Researcher: The target is an alpha/beta fold hydrolase from Pannonibacter: MRRKADLAPIILLHDSLGCIALWRDLPERLARRTGRTVIAYDRPGFGQSQRLHARPAPDFVEGEALGTFADVLAGLRIDTFIAAGHSVGGGMTLAIAAAWPDRCRAAITIAAQSVLEDRTRAGIRAAEAEFANPAMREKLARYHGARTDWVLDAWIGSWLSPAFDGWSLDAVLPAIRQPLLLIHGAQDEYGSPAQLQRIADRARGPVQSLLIEDAGHFPHRSHEAETLAAITAFLAEVEESVRS

The starting binder is a nanobody: QVQLQESGGGLVQAGGSLRLSCAASERSLSIAAMGWFRQGPGKEREFAAAIIFLGDITYYADSVKGRFTISRDNDKNTVYLQMNSLKPDDTAVYYCAAALVIIVGSIGVESGYDYWGQGTQVTVSS

Predicted starting complex, target first:
Amino acid sequence: MRRKADLAPIILLHDSLGCIALWRDLPERLARRTGRTVIAYDRPGFGQSQRLHARPAPDFVEGEALGTFADVLAGLRIDTFIAAGHSVGGGMTLAIAAAWPDRCRAAITIAAQSVLEDRTRAGIRAAEAEFANPAMREKLARYHGARTDWVLDAWIGSWLSPAFDGWSLDAVLPAIRQPLLLIHGAQDEYGSPAQLQRIADRARGPVQSLLIEDAGHFPHRSHEAETLAAITAFLAEVEESVRS
Amino acid sequence: QVQLQESGGGLVQAGGSLRLSCAASERSLSIAAMGWFRQGPGKEREFAAAIIFLGDITYYADSVKGRFTISRDNDKNTVYLQMNSLKPDDTAVYYCAAALVIIVGSIGVESGYDYWGQGTQVTVSS
């Protein structure tokens, strides 16, 4: 295995309710398995980051690539990188690959969506009903503290509003030339397996897909070993192509 | 998993120098950053210095900037803290810490680190 200093780092993009802590042991296991530096951050409004008060703009997924993500690159003086993200963070990962063609070496998505589906909206409405329970809100507050109401509204309020009705990543996907690994659970309650083919059809670089038959929206938790193995193998192939 | 062993502490006169070393277990190639924290008598443990292995980026607390230098030996998974112009206020137990993952914004806080050494005493006499 190459020395860690020679390999592009993996930068993680968390999901709609996520934060650094909610990655659990995945970042450490990625670092150990790939020999790469793994970097995690809380987007503004989440976890331990600064509070926000307004809903995100309809283009916030695309906006991450030149917003907070760019600040992370500059602050850590990162030249080249691998982006990896879950759910909405997967969408951000695709936008990042498109925006950074010479510096993003490859991208990995877990349960990413390129368009809203009826099941996406139904899943969010079901979650809205669950979070009416104060006990459920308190579980989330252990991670987000005083930010919790904003975090929930930034997800539920935004994605169910008319402002997001036409949301898609179609403008971004054709600019992606880098290798992609798309990981998805066949039982995902927010996005169907069709998301894999939709992204693969629109991206312009090599695409590998892993559909995990028994997994839902969190295959990196429920099927962590299979997810890590796929990521490790994918990145080994990316590394071999750079050397040639 | 990762075991850290500090060395190089001791008694030194004000204005003097010490060099601390921290060796990490040799087979852990997953370390992303290492740092030094210190705890003076009756005080909370505080950040002193850190190095991110990717790019050898260094960070220092304001209280030690210009006097302390952190460095590492690629071949030995070892970091060093060169402490010059020591003052009695530098008297503390110095702890080595290691992180397997870079947490943005957490390089200077304890929660950014997963593994800790036992500490080594530095005493600066006037």

Where does it sit on the target?

Modeller: Mainly along the target loop from T37 to Y41, with each chain numbered sequentially rather than by an antibody scheme. In the binder's CDR3, I102 makes backbone-to-backbone hydrogen bonds with target V38 and A40, as does V104 with A40. They also rest against target I39 and Y41, respectively. Binder V101 meets target P27, E28 and V38, binder I103 meets target I20, and binder L100 and Y115 both reach target E28.

In CDR2, L54 lies against target P9 and T37, and I57 against target L76 and R77. In CDR1, the backbones of S30 and I31 hydrogen-bond to target K4. All these structures and all effects on binding are computed, so they are presumably reasonable guesses, but not measurements.

Researcher: What does the first round, D114N in CDR3, do?

Modeller: Predicted affinity stays about the same, so the starting design remains the current lead. The aspartate has no stable partner, whereas asparagine hydrogen-bonds to target E28. An amide suits a neighbouring carboxylate, but the bond may do little more than replace those both groups make with water.

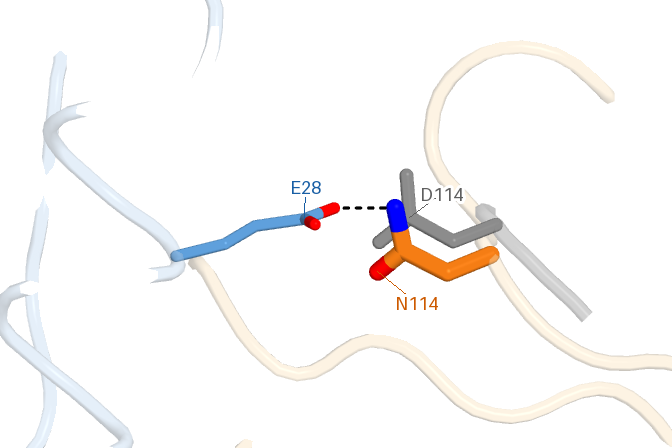
Binder mutation D114N beside target E28, with the old side chain in gray, the new one in orange and the target in blue. Here and below, any dashes link polar atoms that lie close in one sampled model; the discussion ignores those that don't recur across predictions.

Researcher: And I57V in CDR2?

Modeller: There is no real change in predicted affinity, and I57 stays. Isoleucine rests against target L76 and R77, while valine, one carbon smaller, only grazes them. A snug fit here seems to contribute little.

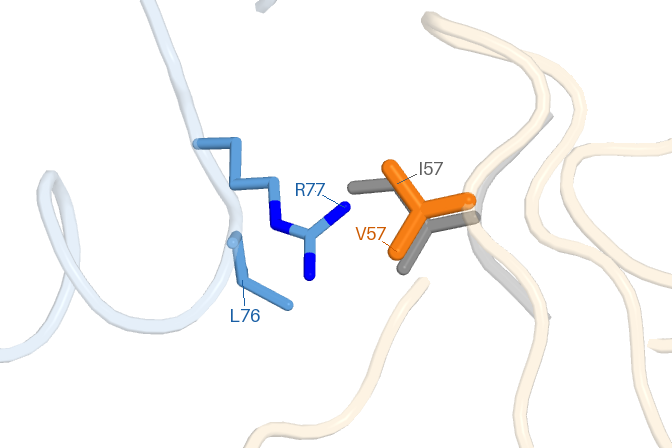
Binder mutation I57V with target L76 and R77.

Researcher: What about A32V in CDR1?

Modeller: Predicted affinity falls, so the mutation is dropped. Alanine only brushes target K4 and T37. Valine settles against T37, as does binder I102, but the backbone of binder I31 loses its hydrogen bond to target K4. The extra bulk may be awkward in this version of the loop, though the contacts do not establish the cause.

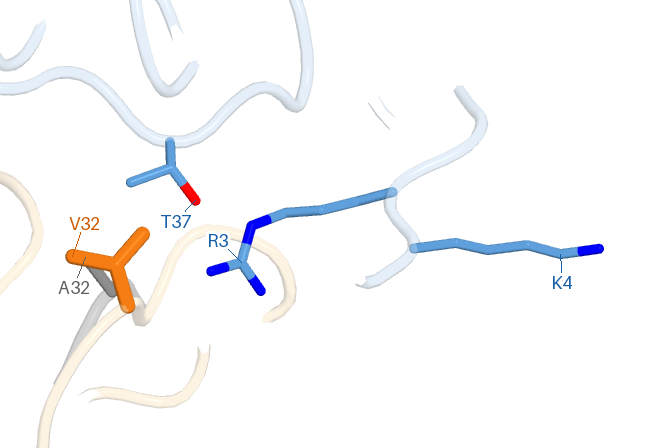
Binder mutation A32V with target R3, K4 and T37.

Researcher: How does S30E/I102V fare, in CDR1 and CDR3?

Modeller: The pair lowers predicted affinity and is not kept. Glutamate preserves the backbone bond to target K4 but leans on that lysine, where serine leans on target R32. Binder I31 again loses its bond to K4. Valine at 102 retains the backbone pairing and the contact with target I39. Either mutation could be responsible.

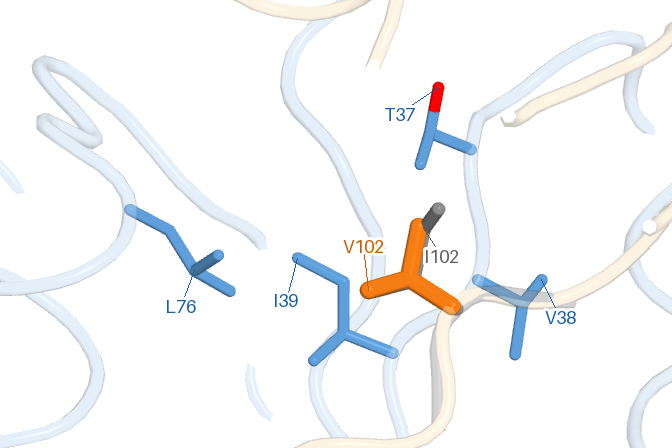
Binder mutation I102V with target T37, V38, I39 and L76.

Researcher: What happens with L54S in CDR2?

Modeller: Predicted affinity falls sharply, and leucine stays. It lies against both target P9 and T37, whereas serine reaches only T37. Proline's ring offers a nonpolar surface that a leucine can cover, and a short polar side chain probably leaves it exposed.

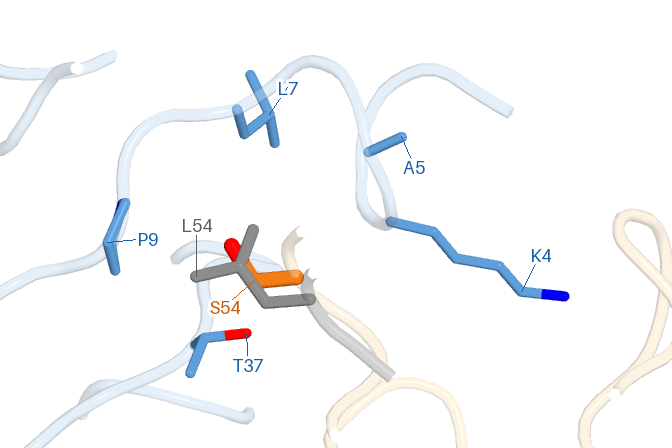
Binder mutation L54S with target K4, A5, L7, P9 and T37.

Researcher: And L29S/Y59S, in CDR1 and CDR2?

Modeller: Predicted affinity rises, making this the current lead. Position 29 goes from a glancing contact with target K4 to a backbone hydrogen bond with it. Position 59 gives up the tyrosine's faint contact with target G75 and L76. Since the new bond comes from the backbone, serine may help by letting CDR1 settle differently, but neither mutation can be credited alone.

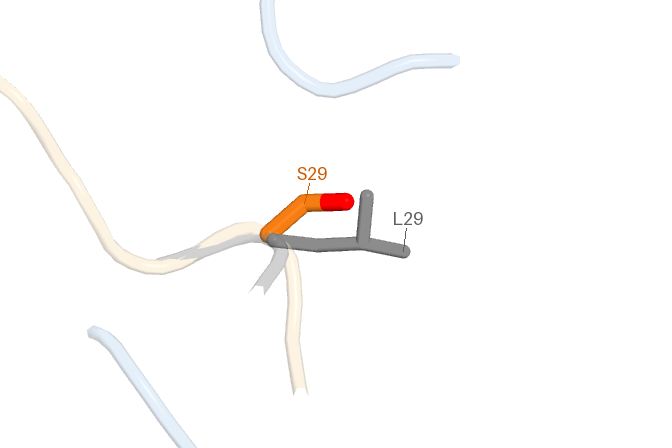
Binder mutation L29S, with no target residue near enough to be drawn.

Researcher: On that lead, what does I57K/Y115L do?

Modeller: It brings predicted affinity down, so both are discarded. In CDR2, lysine trades isoleucine's contact with target L76 and R77 for a hydrogen bond to the backbone of target G75. In CDR3, leucine cannot make tyrosine's hydrogen bond to target E28. Binder I31 also loses its bond to target K4. A charge beside the target's nonpolar L76 may be costly, but this round cannot separate the effects.

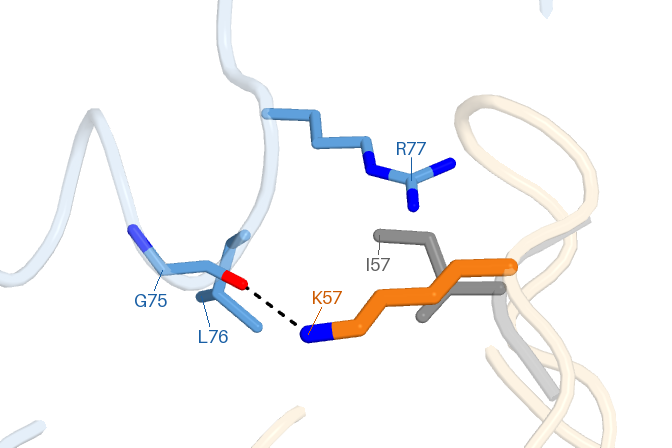
Binder mutation I57K with target G75, L76 and R77.

Researcher: What about G55N in CDR2?

Modeller: Predicted affinity rises, and N55 joins the current lead. Glycine scarcely reaches target R77, while asparagine hydrogen-bonds to the backbone of target L76 and R77. Its short amide probably supplies a partner for backbone groups that glycine leaves unengaged.

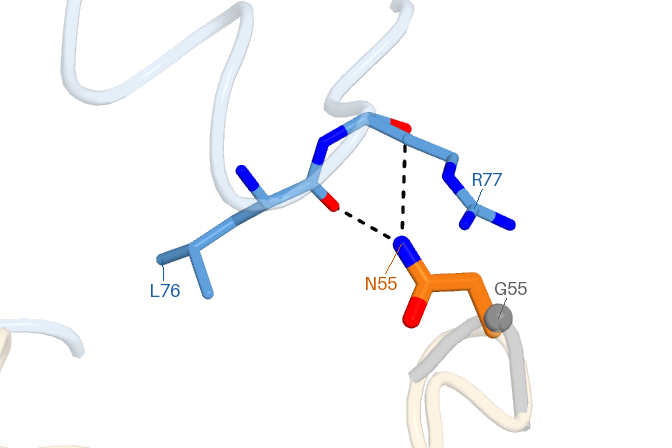
Binder mutation G55N with target L76 and R77.

Researcher: How does Y115V in CDR3 compare?

Modeller: Predicted affinity holds level, and the lead keeps its tyrosine. In this lead, Y115 hydrogen-bonds to target R32 rather than E28, and valine makes no lasting contact. That bond looks dispensable, which points tentatively to I57K as the trouble in the earlier pair.

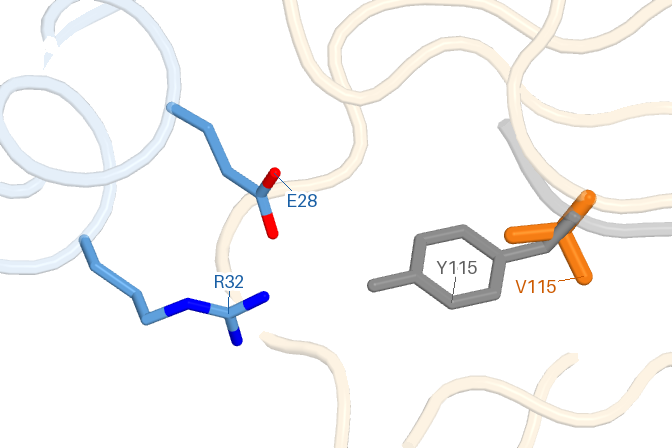
Binder mutation Y115V with target E28 and R32.

Researcher: And N55R/I102F, in CDR2 and CDR3?

Modeller: There is a large fall in predicted affinity, so neither is carried forward. Arginine lies along target R77 and bonds to its backbone, but loses asparagine's bond to target L76. Phenylalanine keeps the backbone pairing and the contact with target I39, and extends to L76. Elsewhere, binder D75 gains a salt bridge with target R3, and binder L100 reaches target R32. These additions evidently do not compensate. The lost bond or crowding by the larger side chains could be to blame.

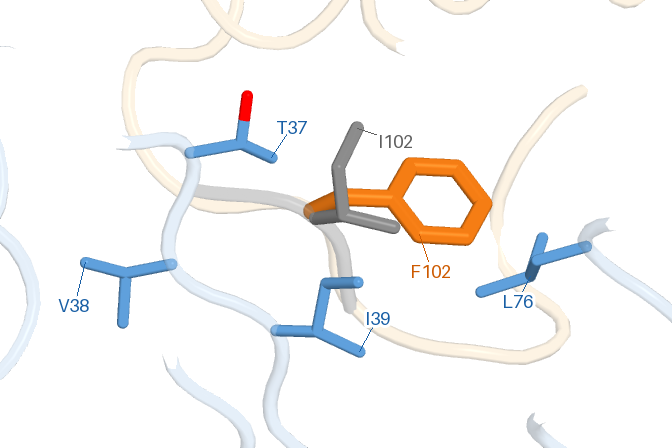
Binder mutation I102F with target T37, V38, I39 and L76.

Researcher: What does I103K in CDR3 do?

Modeller: It raises predicted affinity and becomes part of the current lead. Lysine rests against target I20 just as isoleucine does, while binder L100 gains contact with target R32 and binder I102 with target T37. Lysine's hydrocarbon stem may cover I20 while its charged tip stays in water, perhaps letting the neighbouring residues sit better.

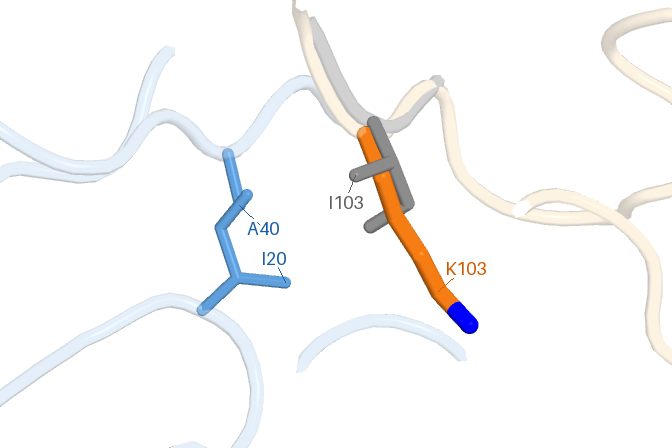
Binder mutation I103K with target I20 and A40.

Researcher: What about S29D/D56V, in CDR1 and CDR2?

Modeller: Predicted affinity hardly moves, and the lead stands. S29 now only skims target K4, and aspartate restores the backbone bond. Valine brushes target R77, where binder D56 has no regular partner. Binder N55 also takes over from I57 in resting against R77, and binder L54 gains contact with target T37. The contacts shift without a net benefit.

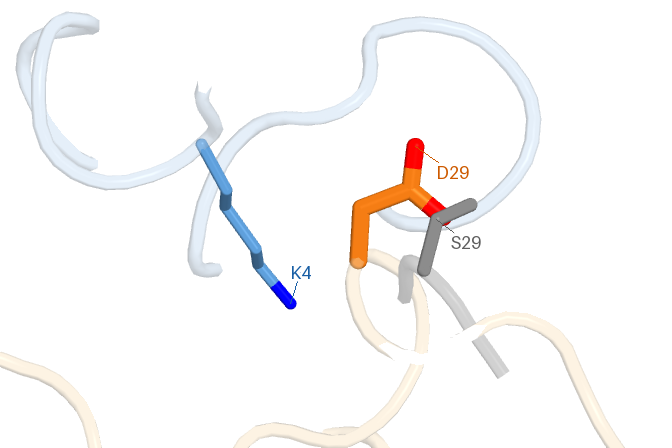
Binder mutation S29D with target K4.

Researcher: How does A32V fare on the current lead?

Modeller: This time predicted affinity is essentially unchanged, and alanine stays. Valine turns light contacts with target K4 and T37 into closer ones. Binder L54 shifts from target P9 to I78, binder N55 settles against target R77, and binder L100 leaves target R32. Binder I31 loses its bond to K4 as before, so that loss alone cannot explain the earlier fall. The effect seems to depend on the surrounding sequence.

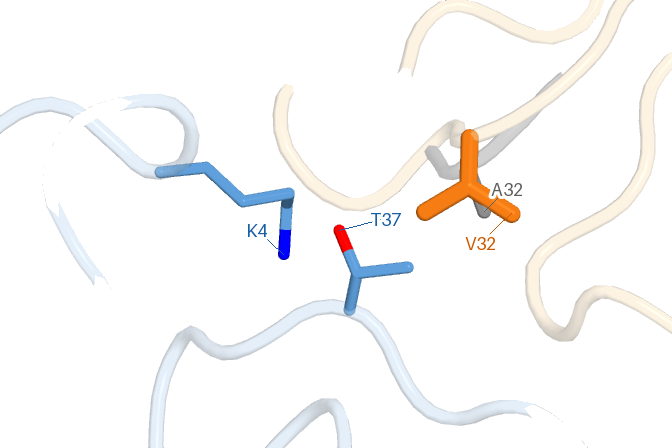
Binder mutation A32V with target K4 and T37.

Researcher: And L100Y/Y115N, both in CDR3?

Modeller: The round leaves predicted affinity about where it is, and neither is adopted. Tyrosine at 100 keeps leucine's contact with target E28 but not R32, and asparagine at 115 gives up the hydrogen bond to E28. This part of the interface again appears tolerant.

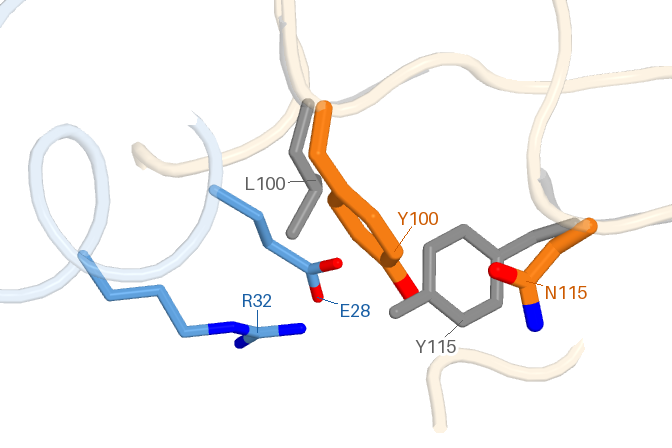
Binder mutations L100Y/Y115N with target E28 and R32.

Researcher: What happens with K103L in CDR3?

Modeller: Predicted affinity falls, so lysine remains. Leucine still meets target I20, and binder N55 gains contact with target R77, but binder L100 loses target R32 and binder Y115 its bond to target E28. The previous round tolerates those same losses, so the contacts do not explain this result. Lysine outperforms both isoleucine and leucine here, perhaps through its charge or flexibility.

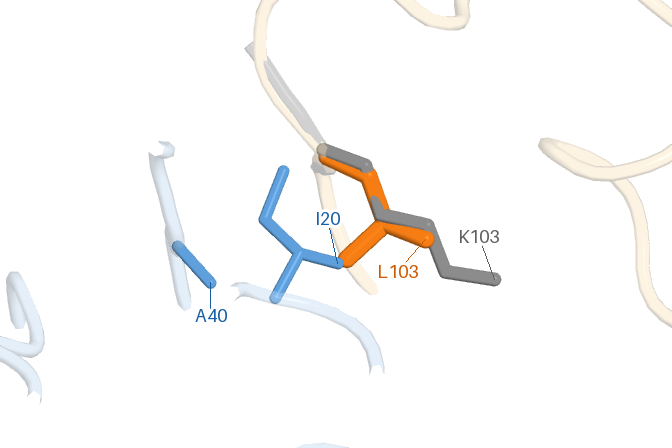
Binder mutation K103L with target I20 and A40.

Researcher: And D114R in CDR3?

Modeller: Predicted affinity is much the same, and D114 stays. Aspartate sits near the like charge of target E28, whereas arginine lies against it and forms a salt bridge. Meanwhile, binder V101 loses contact with target V38. That may offset a gain, but asparagine makes no difference here either, suggesting that pairing with E28 is worth little.

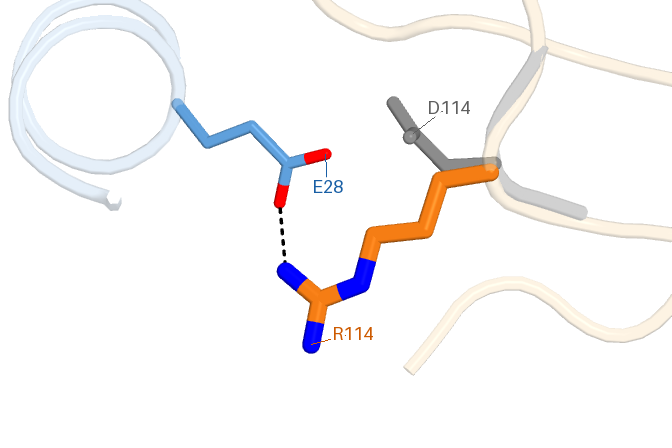
Binder mutation D114R with target E28.

Researcher: Which design comes out best overall?

Modeller: The one carrying L29S/G55N/Y59S/I103K. Its predicted affinity is far above that of the start, and its interface is modelled with confidence. Its sequence is: QVQLQESGGGLVQAGGSLRLSCAASERSSSIAAMGWFRQGPGKEREFAAAIIFLNDITSYADSVKGRFTISRDNDKNTVYLQMNSLKPDDTAVYYCAAALVIKVGSIGVESGYDYWGQGTQVTVSS

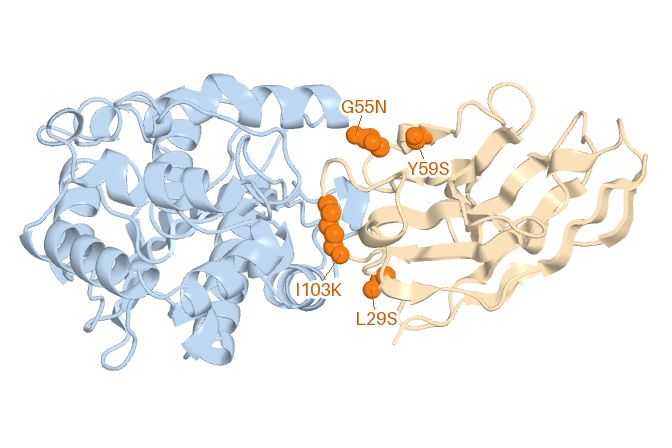
The whole final complex, with the target in pale blue, the binder in pale orange and the side chains that differ from the start as orange spheres.

Researcher: So what does this target want from a binder?

Modeller: The predictions favor a CDR3 that pairs its backbone with target V38 and A40 through positions 102 and 104, with aliphatic side chains at 101, 102 and 104 covering the nearby surface. At 103, beside target I20, they prefer lysine to a branched hydrophobic residue.

In CDR2, they favor leucine at 54 near target P9 and asparagine at 55 to bond with the backbone of target L76 and R77. Either isoleucine or valine serves at 57. CDR1 holds target K4 through its backbone, with alanine the safer choice at 32, and serines at binder 29 and 59 are favored as a pair.

Above all, the predictions argue against a small polar residue at 54 and the bulky combination N55R/I102F. They also disfavor S30E/I102V and I57K/Y115L. Extra polar bonds from binder 114 to target E28 bring no evident predicted gain, and the hydrogen bond from binder 115 appears optional.